Designing a nanobody against a Clostridia kinase

The target is a kinase from Clostridia, or possibly one domain of it: MRLQTVQDALNQKNIRFEYTEEDGCGSLDFMFRGLKFHVWEYHDGVWGAETNIYEAGRSEDIEGDYEEKIAGEILSWPDMINN

The starting nanobody, numbered sequentially along its chain: QVQLVESGGGSVQAGGSLRLSCAASGSSVSDLRTGWYRQAPGKQRELVAAILTSGSTTYADFVKGRFTISRDNAKNTVYLQMNSLKPEDTAVYYCKARPLRSLVRTGEYDYWGQGTQVTVSS

In silico complex, binder last:
């Protein structure tokens, strides 16, 4: 199972997600505040993820420490336990 | 459907320079993960350089700062500037592109150009 750092961040924030895996690449799909988010790994000569985590309407590639960057953004989100 | 046309290959002496071009149609290069691969006779195809939709670049270790990948969105073209060429750089160079998954309604495969020959003589 891949994207474990991102999954741990989602679990810490009590955000439900769907995990799938194809051709050795992990994919996460989830909802936050009524918006759909994704984290989709790719390996085109370098590991990275396509994600809209910074802006729900804008998907972009992130490489390098992409799990840490994405997890860091998720952990910065408001808690979902209000109400 | 994405189409890719390479140009700029040719023969050059060692130490020389060439610029390869990959003109794309059917999609904006800003929505494509693109890269240059090469295949020498009797060898497997190998990555040379890639440029992601973010504009971030990566290079194979053997490039060692001699090549630069770049993108011109207005011309819908990706370039490979090849400097300090060595005889071991002799190969057919291929452009490859893969669209962002968020922009594809069906599973799409990698798109490849026809290849352009680079020959570096000593």
């Amino acid at each position: 199972m891949r994207l474990q750092t991102v999954q741990d961040a989602l679990n810490q924030k009590n955000i439900r997600f769907e995990y799938t895996e194809e051709d050795g690449c992990g994919s996460l799909d989830f909802m936050f505040r009524g918006l759909k988010f994704h984290v989709w790994e790719y390996h085109d000569g370098v590991w990275g993820a396509e994600t809209n985590i910074y802006e729900a309407g804008r998907s972009e590639d992130i490489e390098g420490d992409y799990e840490e960057k994405i997890a860091g953004e998720i952990l910065s989100w408001p808690d979902m336990i209000n109400n | 459907q994405v189409q890719l046309v390479e140009s700029g290959g040719g023969s050059v002496q060692a130490g020389g320079s060439l610029r390869l071009s990959c003109a794309a149609s059917g999609s904006s290069v800003s929505d494509l993960r693109t890269g240059w691969y090469r295949q020498a006779p009797g060898k497997q195809r190998e990555l040379v350089a890639a440029i992601l939709t973010s504009g971030s670049t990566t290079y194979a270790d053997f490039v060692k700062g001699r090549f630069t990948i770049s993108r011109d969105n207005a011309k819908n073209t990706v370039y490979l500037q090849m400097n300090s060429l060595k005889p071991e750089d002799t190969a057919v160079y291929y452009c490859k592109a893969r669209p962002l998954r968020s922009l594809v309604r069906t599973g799409e495969y990698d798109y490849w150009g026809q290849g352009t020959q680079v020959t570096v003589s000593s």

All structures and binding effects described here are computed predictions, not measurements.

The first design is R101→N, in the nanobody's CDR3 loop. The arginine lies against target W40 and hydrogen bonds to S27 and, through the backbone, E50. In silico, R101→N should lower affinity sharply. No reliable binding pose emerges, perhaps because asparagine is too short to cover the tryptophan ring. The starting nanobody remains the running best.

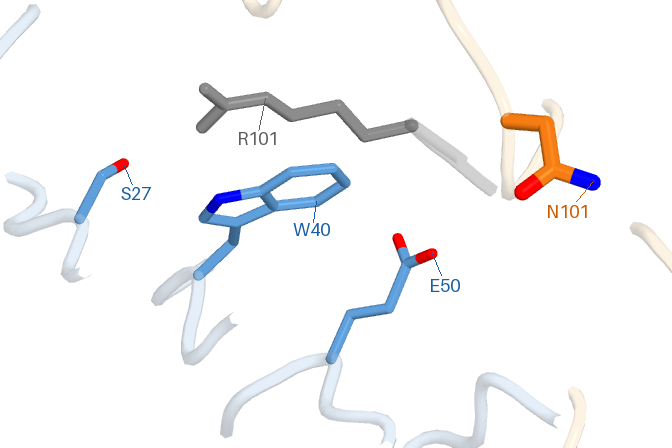
R101→N overlaid on the earlier pose, with the old side chain gray, the new one orange, and target S27, W40 and E50 blue. Here and below, any dashes link polar atoms that lie close in one sampled model; some don't hold up in repeat predictions, and the text doesn't count them.

Next comes T34→I + S102→A + R105→K. Of these, only S102 steadily touches the target, with backbone and side-chain hydrogen bonds to E50. Against the running best, the trio likely wins on binding by a wide margin, and all three are carried forward. A102 keeps just the backbone bond, I34 and K105 make no lasting contact, and nanobody R98 now rests against target Y42. These contacts do not reveal which mutation drives the gain.

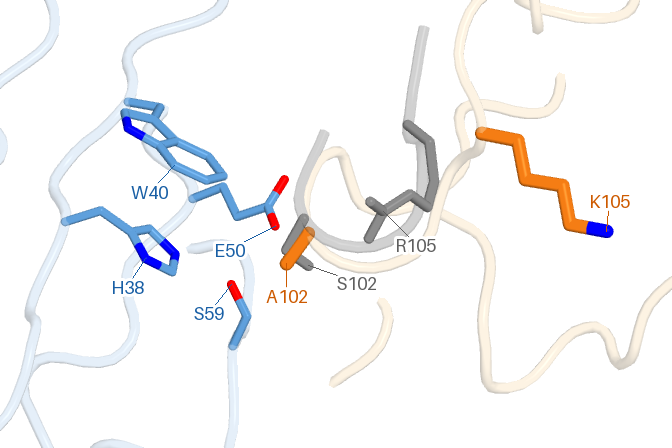
S102→A and R105→K, with target H38, W40, E50 and S59.

R33→F + K96→Y + R98→H changes three basic residues. R33, in CDR1, forms salt bridges with target D44 and E63, K96 pairs with D44 too, and both arginines touch target Y42. In this variant, predicted recognition of the target is far poorer than in the running best. It has no dependable pose, plausibly because aromatic rings cannot replace the positive charges facing this acidic patch.

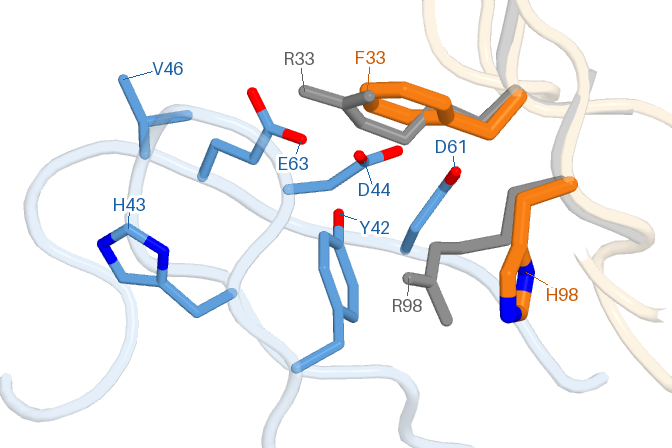
R33→F and R98→H on the earlier pose, near target Y42, D44 and E63.

S54→D alters a CDR2 serine that only grazes target E60 and D61. The prediction for S54→D: it weakens affinity. The aspartate puts a negative charge beside E60, and nanobody T53 loses its hold on D61. Repulsion probably nudges the loop away.

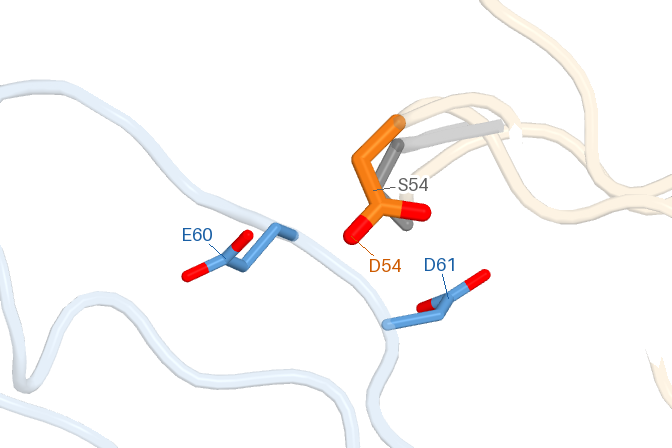
S54→D beside target E60 and D61.

K96→F + R98→F + R101→V replaces the lysine paired with target D44, the arginine on Y42, and the arginine contacting S27, W40 and E50. What this does, basically, is cut predicted binding severely. The model cannot place the nanobody with confidence. Removing three positive charges likely suits an acidic surface poorly, though their separate effects are unknown.

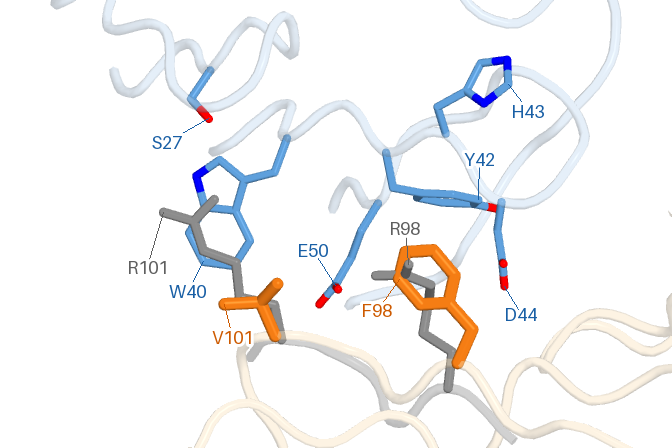
R98→F and R101→V on the earlier pose, near target W40, Y42, D44 and E50.

R98→Q changes only the arginine resting on target Y42. In silico, it should lower affinity. Glutamine merely brushes Y42 and D44, nanobody R33 loses its packing and backbone bond with D44, and R101 lets go of target S27. The long, charged arginine may help seat its neighbors.

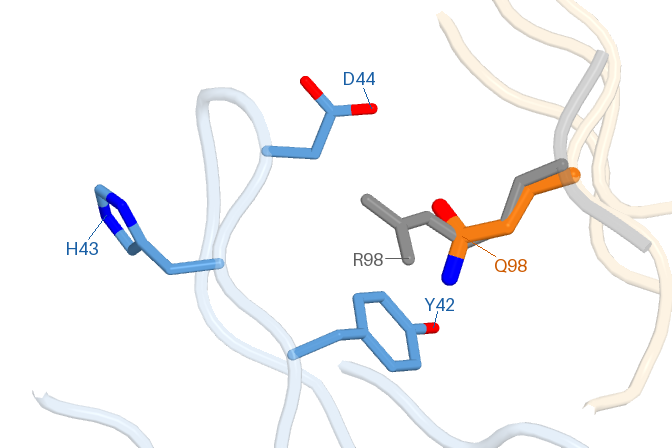
R98→Q with target Y42, H43 and D44.

R101→N returns, now on the current running best, where the arginine still contacts target S27, W40 and E50. It likely loses heavily on binding. Again no convincing pose appears, suggesting that the mutations carried forward cannot make up for arginine's reach and charge.

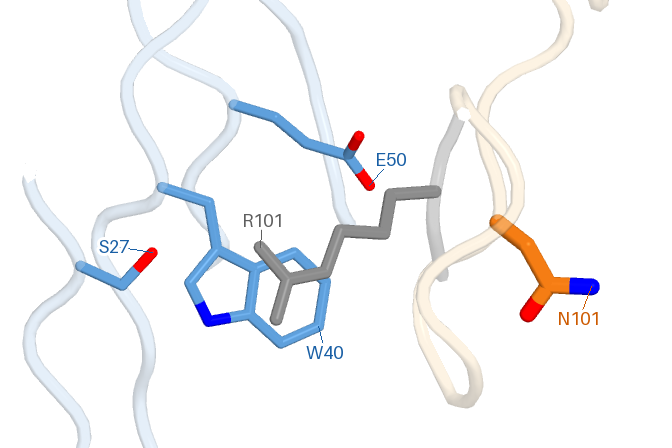
R101→N on the earlier pose, near target S27, W40 and E50.

T53→I replaces a CDR2 threonine that sits against target D61 and bonds to it through both backbone and side chain. In the T53→I variant, modelled recognition is poorer than in the running best. Isoleucine preserves the packing and backbone bond but has no hydroxyl to offer the carboxylate, which probably explains the cost.

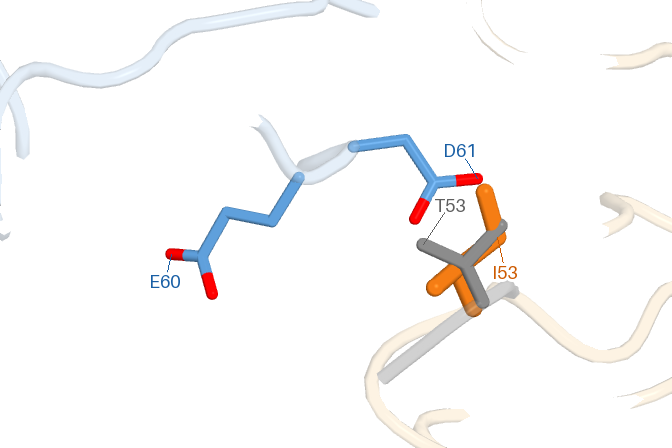
T53→I beside target E60 and D61.

L52→I + S54→L + R101→I spans two loops. L52 nestles against target D61, I62 and E63, S54 skims E60 and D61, and R101 meets S27, W40 and E50. The forecast for this set: much weaker affinity. No trustworthy pose is found. Losing R101 could be enough, given the asparagine results, but the CDR2 mutations may contribute.

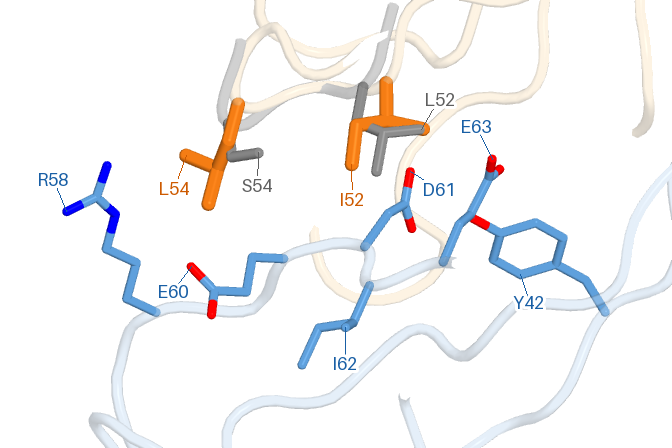
L52→I and S54→L, with target E60, D61, I62 and E63.

L100→V shortens a CDR3 leucine lying against target E50 and E60. Basically, this is expected to reduce binding greatly. The complex has no well-defined arrangement despite the conservative swap. Valine branches closer to the backbone and may fail to reach the glutamates' carbon chains.

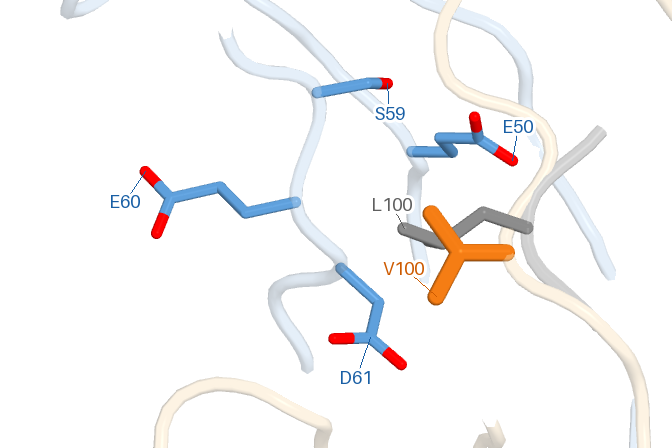
L100→V on the earlier pose, near target E50, S59, E60 and D61.

K105→R restores the original residue at a CDR3 position with no stable target contact. In silico, it should not appreciably alter affinity. Arginine finds no steady partner either, so the earlier large gain probably came from T34→I, S102→A or both. The running best keeps K105.

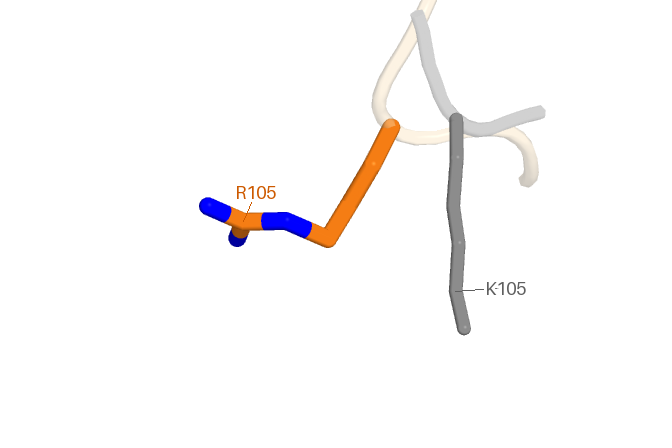
K105→R, with no target residue close enough to draw.

L52→Y + R98→Y + L100→Y changes residues that touch target D61 through E63, Y42, and E50 and E60, respectively. Against the running best, the three tyrosines likely lose badly on binding. The pose is uncertain. Their rings may crowd the interface, and a positive charge is gone too.

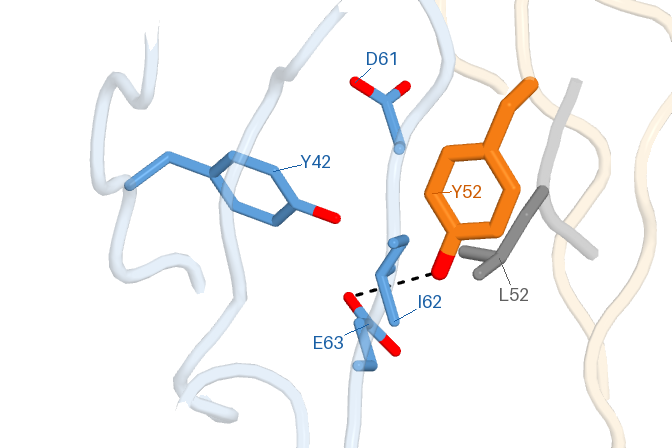
L52→Y with target Y42, D61, I62 and E63.

T53→L + R98→K + R101→S swaps the threonine bonded to target D61 and the arginines lying on Y42 and W40. In this variant, computed recognition is far poorer than in the running best. It yields no reliable complex. Lysine conserves one charge, but the loss of the T53 hydroxyl and the long R101 side chain plausibly hurts, as the single mutations suggest.

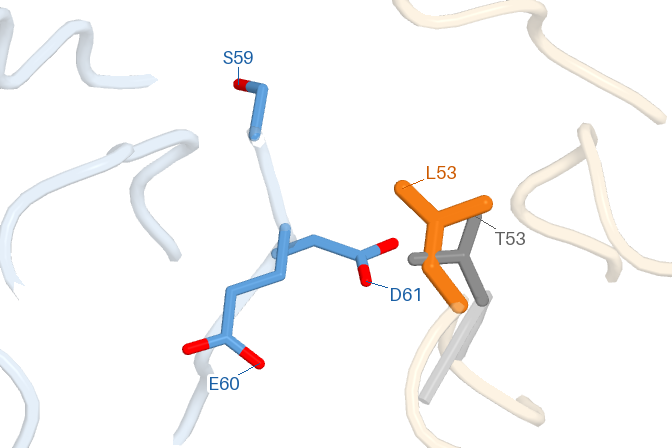
T53→L on the earlier pose, near target S59, E60 and D61.

P99→L changes a CDR3 proline that has no persistent target contact. The prediction for P99→L: it improves affinity, making this the new running best. Leucine has no steady contact either, and nanobody R101 loses its bond to target S27, so the contacts do not explain the gain. Removing proline's backbone constraint might let the loop sit more comfortably.

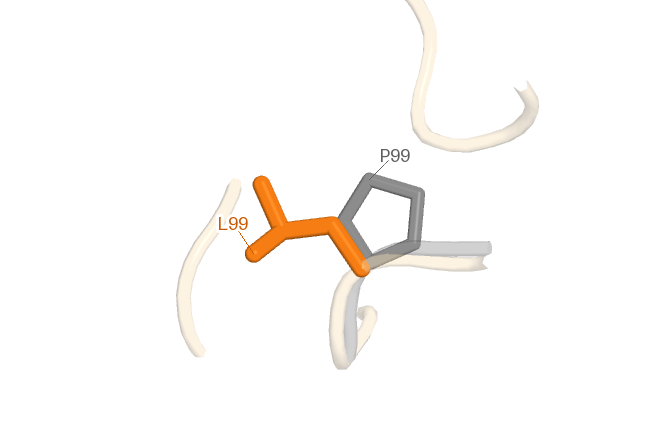
P99→L, with no target residue near enough to show.

R33→K + L100→V + R101→I alters the arginine bridging target D44 and E63, the leucine against E50 and E60, and the arginine at W40 and E50. What these mutations do, basically, is reduce predicted binding drastically. No clear pose results. Positions 100 and 101 are each sensitive alone, so this says little about whether lysine could serve at 33.

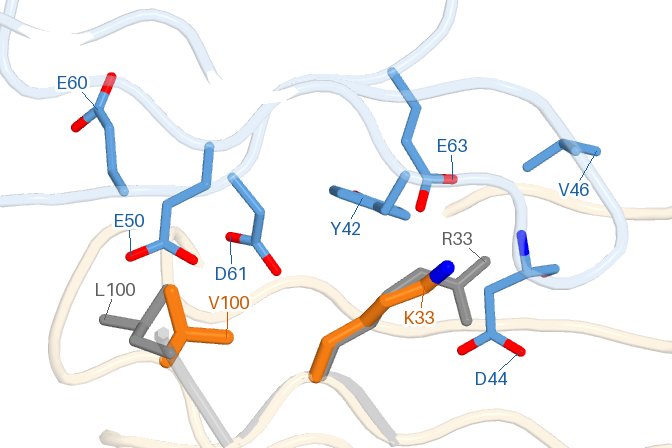
R33→K and L100→V on the earlier pose, near target D44, E50, E60 and E63.

L52→M + L100→Q + R101→Y replaces side chains that rest on target D61 through E63, on E50 and E60, and on W40, respectively. In silico, the combination should lower affinity steeply. The nanobody's placement is unresolved. Altered packing and the lost charge are both possible causes.

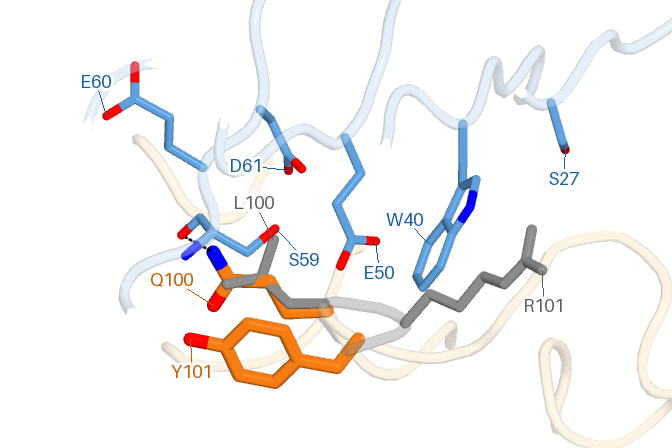
L100→Q and R101→Y, with target S27, W40, E50 and E60.

L100→Y enlarges the leucine touching target E50 and E60. Against the running best, it likely loses on binding. Tyrosine keeps both contacts, reaches target S59 and D61, and bonds to the S59 backbone. Nanobody R101 also regains target S27, and A102 meets W40. However, nanobody L52 slips off I62, and T53 loses both hydrogen bonds to D61. The ring seems to gain its contacts at the expense of more valuable ones in CDR2.

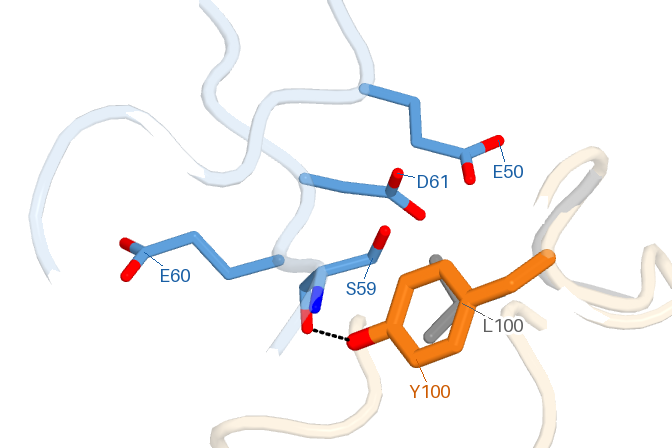
L100→Y with target E50, S59, E60 and D61.

The best design overall carries T34→I + P99→L + S102→A + R105→K. Its modelled interface is confident, and it is predicted to bind far better than the start.

Its sequence: QVQLVESGGGSVQAGGSLRLSCAASGSSVSDLRIGWYRQAPGKQRELVAAILTSGSTTYADFVKGRFTISRDNAKNTVYLQMNSLKPEDTAVYYCKARLLRALVKTGEYDYWGQGTQVTVSS

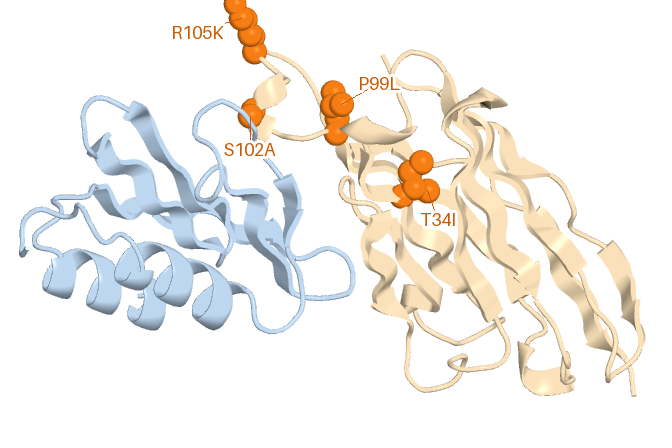
The final complex, with the target pale blue, the nanobody pale orange and the mutated side chains as orange spheres.

For this acidic site, the predictions favor a binder with well-placed positive charges. Nanobody R33 and K96 pair with target D44, and R33 also reaches E63. Arginine is preferred at 98 and 101, against target Y42 and W40, while the bond to S27 appears dispensable. Position 53 favors a hydroxyl for target D61, and position 100 favors leucine over valine or tyrosine. Nanobody L52 and framework Y37, L47 and T58 add packing and hydrogen bonds, though none is tested alone, and alanine suffices at 102 for the backbone bond to target E50.

The predictions argue against a negative charge at 54, against trading the basic residues for uncharged ones, and against bulk that disturbs CDR2's grip on D61. They favor keeping the main contact side chains and making changes beside them, as at position 99.